The target was a predicted transcriptional regulator from Eubacteriales, or possibly one domain of it: MNFDSKIPIYLQLHNHFQKLILSGELAPGMPIPSFRKIASEAQVNTNTVQRAMISLVHEGLVGKETGKGYSVIKDQEKIMYRRQELVQYTTKQFLHAMKALGYDRQQIIEVVFQYSNDNSDYGFENRIPTKGKLAER

The starting binder was a nanobody, numbered here sequentially rather than by an antibody scheme: DVQLVESGGGLVQPGGSLRLSCAASESISILYSMAWYRQGPGEQRELVAVIYPYGDTDYADSVKGRFTISRDNAKNMVYLLMSNLRPEDTAVYYCNRRGSGPWGQGTQVTVSS

Structure prediction before any mutation:
Amino acid sequence: MNFDSKIPIYLQLHNHFQKLILSGELAPGMPIPSFRKIASEAQVNTNTVQRAMISLVHEGLVGKETGKGYSVIKDQEKIMYRRQELVQYTTKQFLHAMKALGYDRQQIIEVVFQYSNDNSDYGFENRIPTKGKLAER
Amino acid sequence: DVQLVESGGGLVQPGGSLRLSCAASESISILYSMAWYRQGPGEQRELVAVIYPYGDTDYADSVKGRFTISRDNAKNMVYLLMSNLRPEDTAVYYCNRRGSGPWGQGTQVTVSS
Repeated sequence: MNFDSKIPIYLQLHNHFQKLILSGELAPGMPIPSFRKIASEAQVNTNTVQRAMISLVHEGLVGKETGKGYSVIKDQEKIMYRRQELVQYTTKQFLHAMKALGYDRQQIIEVVFQYSNDNSDYGFENRIPTKGKLAER
Repeated sequence: DVQLVESGGGLVQPGGSLRLSCAASESISILYSMAWYRQGPGEQRELVAVIYPYGDTDYADSVKGRFTISRDNAKNMVYLLMSNLRPEDTAVYYCNRRGSGPWGQGTQVTVSS
């Protein structure tokens, strides 16, 4: 993985797995691979992976079963609720930043409309079926 | 960041087969979903196949049973094996890491009618 040097690596791993869980690319109940496998793939040490996974457990997206490894939580409604919270938070942060730059509501809408029309990826991701009933909404 | 180069396209008769390749400039890591897209003349780019972290796959209904996506992480390669090709499969094919841009030049697949 390419990491931003200005952000702690464990937080970037946390955010990466959070997005995979909230998008449903890692399905509810799916086992999380070993920390050594993740560390090898991400080119980081195992302690960094462990720290990221513990933070996902604290967020309530990953569970640990006694005698077993870690897995994505099975509660699909909690995943959907957590995604909605992140969407709301991200939207508020975006609007705050745009207002601080002097943009009014109409200007913000225009910018979002202009930039989102130049990126066709939005439509493609909602059309391919997934094995799970992922967050297509 | 990651540069992806598609290859393996060509002209093929209906019912034929092709294997497309996608070479990455750096590790495409099992931590990312990788996907093949296609864009026919005057059409929007559509998702064709995806390989999720840890090997699970999904396909568009139009290609199920005919196309197979795979990856070789040691070689930083993603493949699309296309079988029983139809004229409708004629398109420029693109490989991309999901949620990533920019797009490469793609590889042209033409199925002669």

The site combined helical target residues, including His16, Phe17, Leu20 and Glu41, with loops bearing Glu25, Leu26, Pro33 and Phe124. The binder's CDR1 lay against target Met1, His16 and Glu41, its CDR2 against Leu20, Glu25, Leu26 and Pro33, and its framework Leu47 against Phe124. All structures and outcomes here were computed, and none was tested experimentally.

Each candidate added mutations to the template, the best binder so far, and was compared with it.

## Candidate 1

Glu26→Tyr and Ser29→Val altered CDR1, where Glu26 hydrogen-bonded to target Asn2 and Ser29 grazed target Glu41. Computationally, this binder compared unfavorably with the template. No reliable pose emerged. Losing polar groups beside polar partners may have hurt, but the mutations were not tested separately.

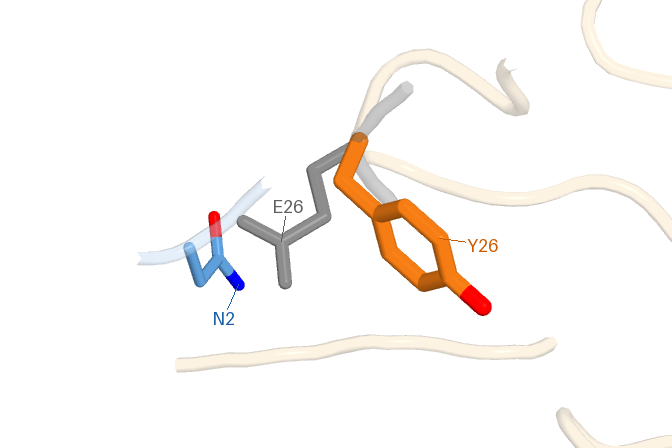
Glu26→Tyr beside target Asn2, with the old side chain gray, the new one orange and target residues blue. Here and below, any dashes link polar atoms that lie close in one sampled model; a bond that most other predictions lack is treated as absent in the text.

## Candidate 2

Arg98→Tyr replaced a CDR3 residue that only brushed target Glu25. It was a predicted improvement for binding and became part of the template. Tyr98 packed against target Glu25 and Gly123 and hydrogen-bonded to the Phe124 backbone. The pose shifted, adding contacts from binder Ser27, Ile30 and Leu47. The ring probably filled this space better than flexible arginine, while its hydroxyl offered a polar anchor.

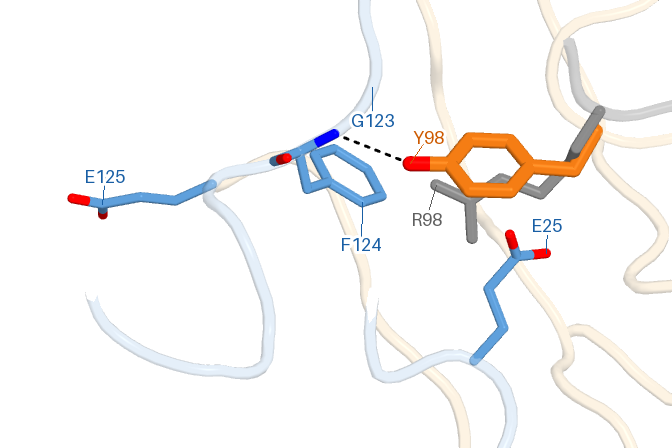
Arg98→Tyr with target Glu25, Gly123 and Phe124.

## Candidate 3

Tyr52→Phe and Tyr54→Phe removed hydroxyls from CDR2. Tyr52 had rested on target Glu25 and Arg127, while Tyr54 touched Leu26, Met30 and Pro31 and hydrogen-bonded to the Pro31 backbone. The computed outcome was essentially no change, so the template stayed. In a shifted pose, Phe52 met target Glu25 and Pro129, and Phe54 met Phe17, Leu26, Met30 and Pro33. Gains and losses elsewhere may have balanced.

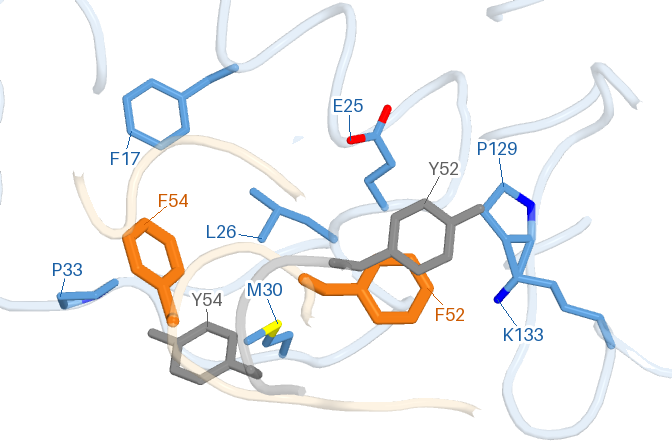
Tyr52→Phe and Tyr54→Phe with target Phe17, Glu25, Leu26, Met30, Pro33 and Pro129.

## Candidate 4

Val50→Ile and Pro53→Arg enlarged CDR2 residues that sat against target Phe124 and Leu26, respectively. In the prediction, this binder bound far less favorably than the template, and its placement was uncertain. A long, charged arginine may have suited the hydrophobic surface poorly, though Ile50 could also have contributed.

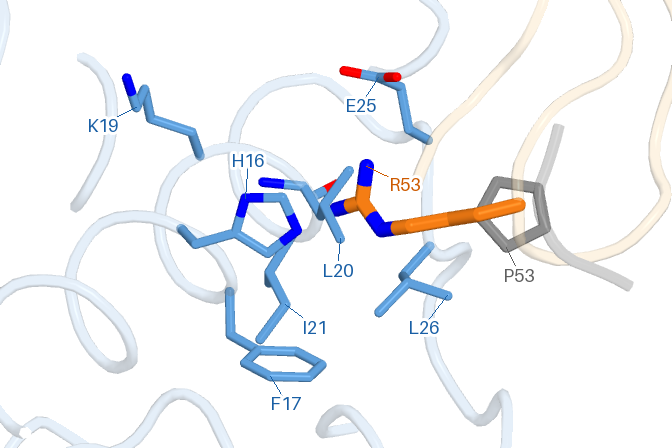
Pro53→Arg laid onto the template's pose, near target Phe17, Leu20 and Leu26.

## Candidate 5

Tyr59→Asn shrank a CDR2 residue that scarcely reached target Phe124. The mutation was neutral for modelled binding and was not kept. Asn59 made equally marginal contact, suggesting that the tyrosine ring had contributed little.

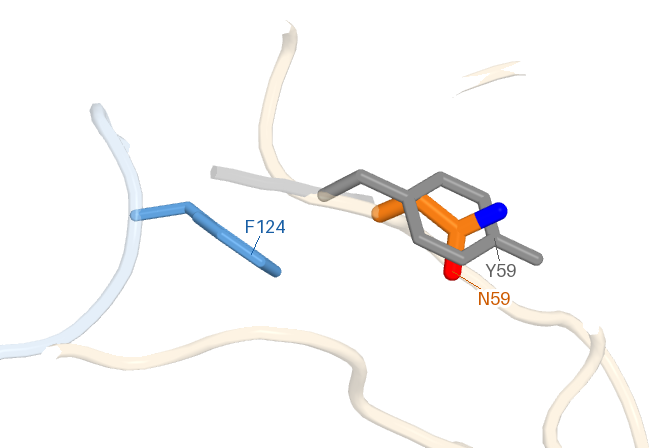
Tyr59→Asn near target Phe124.

## Candidate 6

Pro53→Phe alone replaced the CDR2 proline lying against target Leu26. The outcome was a steep decline in predicted binding, with no dependable pose. Hydrophobicity was apparently not enough here. Proline is compact and restricts the backbone, so phenylalanine may have crowded the site or changed the loop's shape.

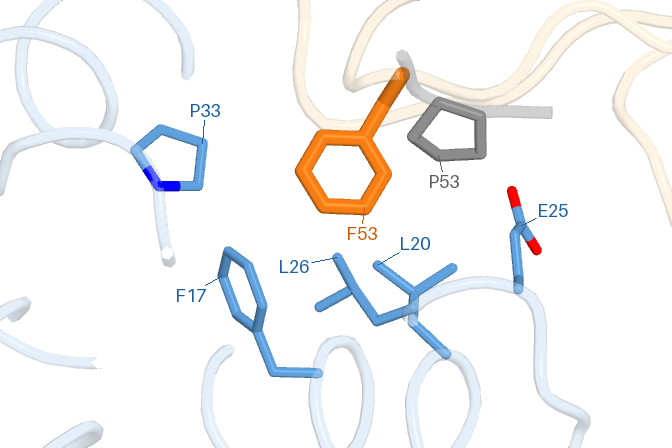
Pro53→Phe with target Phe17, Leu20 and Leu26.

## Candidate 7

Tyr54→Phe was paired with Gly101→Asp in CDR3. Tyr54 had contacted target Leu26, Met30 and Pro31, whereas Gly101 had no lasting partner. Computationally, the binder compared favorably with the template and replaced it.

The pose shifted, placing Phe54 against target Phe17, Leu26 and Pro33 and binder Pro53 against Leu20, while some CDR1 contacts disappeared. Asp101 stayed clear of the target. Phenylalanine plausibly suited this nonpolar patch, but the same mutation had brought no net gain alongside Tyr52→Phe, and neither of the present pair could be credited alone.

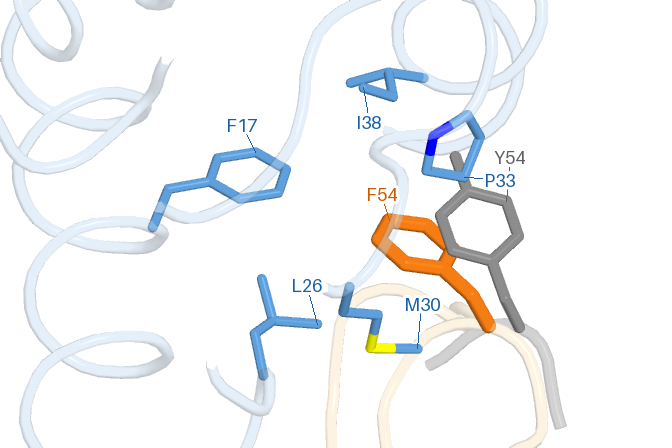
Tyr54→Phe with target Phe17, Leu26 and Pro33, the old binder laid onto the new pose.

## Candidate 8

Phe54→Val and Asp58→Arg changed the CDR2 ring on target Phe17, Leu26 and Pro33 and the acid forming a salt bridge with target Arg127. Together they were a major setback for predicted binding, leaving no credible pose. Valine may have been too short to cover the patch, and Arg58 may have repelled target Arg127.

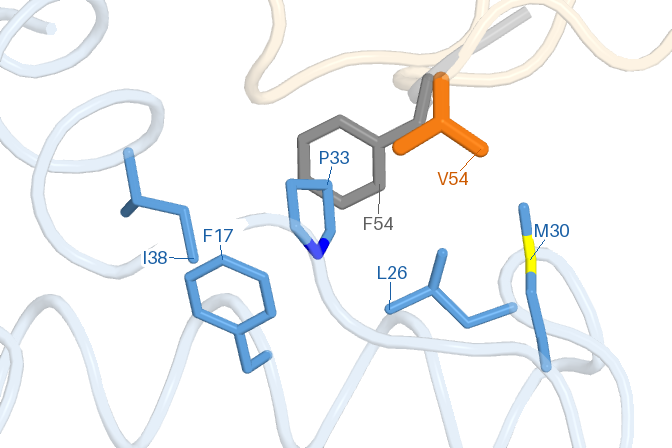
Phe54→Val laid onto the template's pose, near target Phe17, Leu26 and Pro33.

## Candidate 9

Phe54→Glu alone replaced the ring that covered target Phe17, Leu26 and Pro33. Computed binding fell sharply, and the binder could not be placed with confidence. Burying a carboxylate among nonpolar side chains strips away its water without supplying a partner, which probably added to the cost of losing the ring.

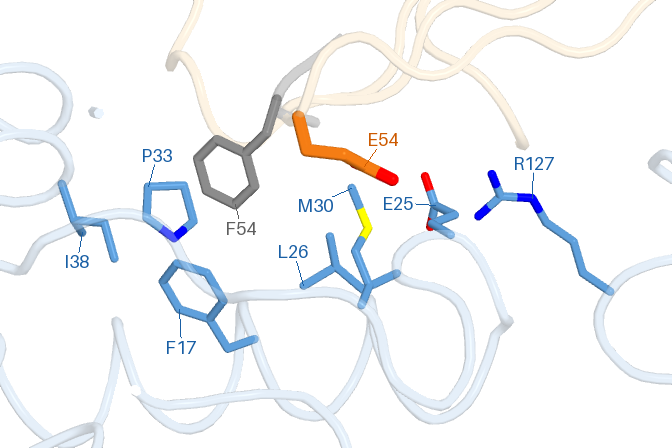
Phe54→Glu laid onto the template's pose, near target Phe17, Leu26, Met30 and Pro33.

## Candidate 10

Tyr52→Trp and Pro53→Glu altered CDR2 neighbors, the first touching target Glu25 and Arg127, the second Leu20 and Leu26. In the model, this binder bound much less favorably than the template. Its pose was unresolved. Tryptophan's bulk, a charge beside the leucines or the loss of proline could each have been responsible.

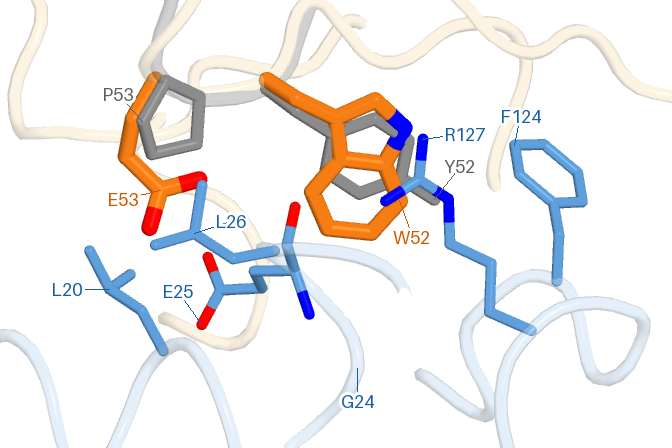
Tyr52→Trp and Pro53→Glu laid onto the template's pose, near target Leu20, Glu25, Leu26 and Arg127.

## Candidate 11

Pro53→Met replaced the residue against target Leu20 and Leu26, while Asp101→Gly reverted a position without stable contacts. The pair was a large setback for expected binding and gave no trustworthy pose. Earlier templates had tolerated Gly101, so suspicion fell on losing proline, for which even a flexible hydrophobic residue seemed a poor substitute.

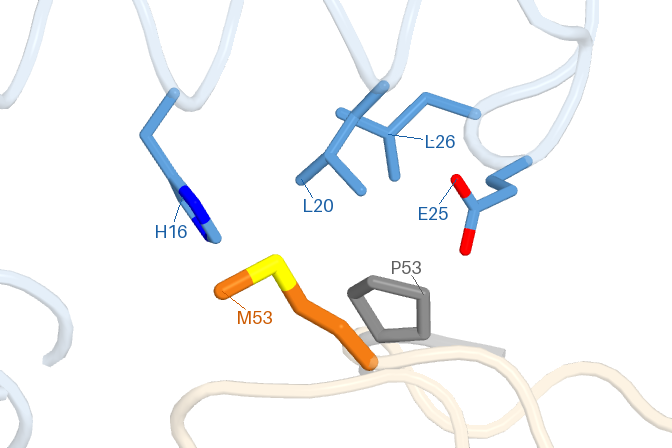
Pro53→Met laid onto the template's pose, near target Leu20 and Leu26.

## Candidate 12

Tyr59→Arg put a charge at a CDR2 position that by now had no consistent target contact. Predicted binding was about unchanged, and the template stood. Arg59 skimmed target Phe124, and binder Tyr98 gained a hydrogen bond to the target's Gly123 backbone. Position 59 again appeared peripheral.

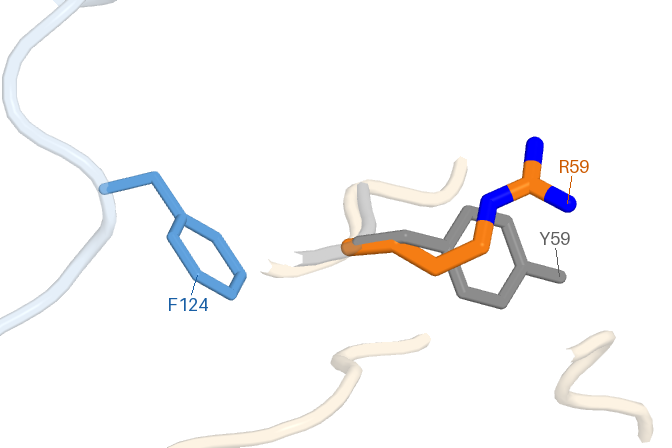
Tyr59→Arg near target Phe124.

## Candidate 13

Tyr98→His put a smaller ring where CDR3 leaned on target Glu25. Computationally, this binder bound comparably to the template and was not adopted. His98 packed against target Tyr122 in a shifted pose, and binder Tyr37 reached target Ser120 and Asp121. Either polar aromatic ring seemed workable, though with different partners.

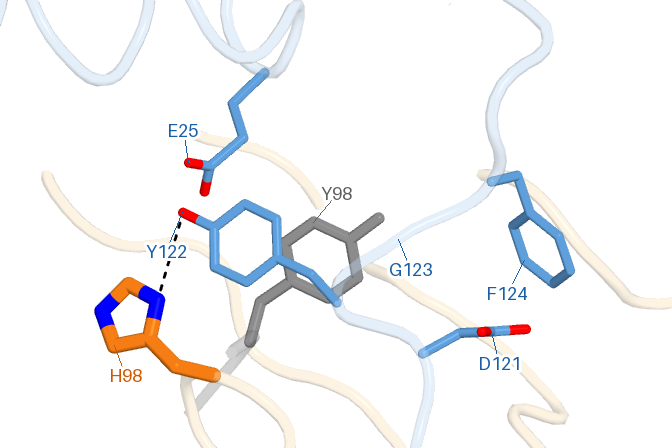
Tyr98→His with target Glu25, Asp121 and Tyr122.

## Candidate 14

Tyr52→Arg and Asp58→Glu changed CDR2 residues that both engaged target Arg127, Tyr52 by packing, also against Glu25, and Asp58 through a salt bridge. They were a severe setback for modelled binding, with no convincing pose. Arg52 may have repelled target Arg127, or the longer Glu58 may have misaligned the bridge.

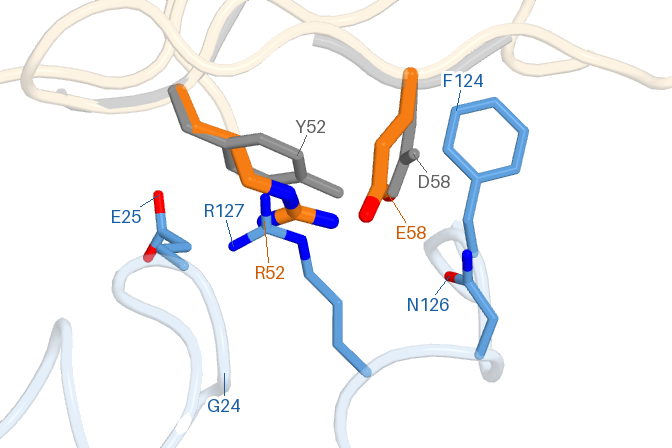
Tyr52→Arg and Asp58→Glu laid onto the template's pose, near target Glu25, Phe124 and Arg127.

## Candidate 15

Ile30→Thr changed a CDR1 residue resting on target Glu41, and Gly99→Arg a CDR3 residue that hardly met target Asp121. The predicted outcome was an improvement, and both were kept.

Thr30 retained the packing on target Glu41 and added a hydrogen bond. Arg99 lay against target Tyr122 and hydrogen-bonded to the Phe124 backbone, as did binder Tyr98 in the shifted pose. Threonine's hydroxyl and arginine's reach both plausibly helped, but their shares were not separated.

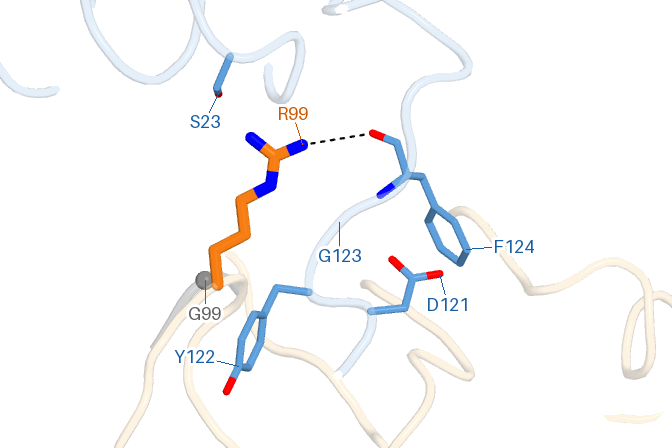
Gly99→Arg with target Asp121, Tyr122 and Phe124.

## What the target favored

Candidate 15 was the best overall, with a confidently modelled interface and predicted binding far better than at the start. It carried Ile30→Thr, Tyr54→Phe, Arg98→Tyr, Gly99→Arg and Gly101→Asp.

Its sequence was: DVQLVESGGGLVQPGGSLRLSCAASESISTLYSMAWYRQGPGEQRELVAVIYPFGDTDYADSVKGRFTISRDNAKNMVYLLMSNLRPEDTAVYYCNRYRSDPWGQGTQVTVSS

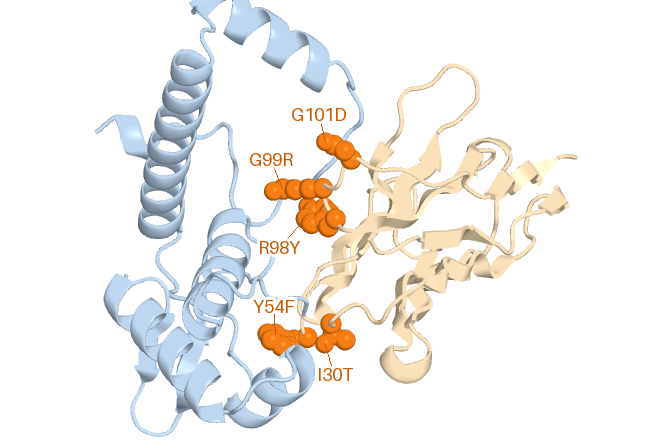
The final complex, with the target pale blue, the binder pale orange and side chains that differ from the start as orange spheres.

The predictions favored a hydrophobic CDR2 tip, with compact Pro53 against target Leu20 and aromatic Phe54 on target Phe17, Leu26, Met30 and Pro33. Beside it, the best design kept Tyr52 against target Glu25 and Arg127, with Asp56 and Asp58 forming salt bridges to that arginine.

The target's Tyr122–Phe124 loop suited a polar aromatic at binder position 98 and accommodated a long hydrogen-bond donor at 99, while binder Leu47 and Val50 packed on Phe124. In CDR1, small, polar Thr30 met target Glu41, and Leu31 and Tyr32 covered target Met1. Binder position 59 tolerated varied side chains.

The predictions argued against replacing Pro53 or putting an acid at 54. Less certainly, because these came only in pairs, they disfavored shrinking Phe54, placing positive charge opposite target Arg127, and making binder positions 26 and 29 more hydrophobic.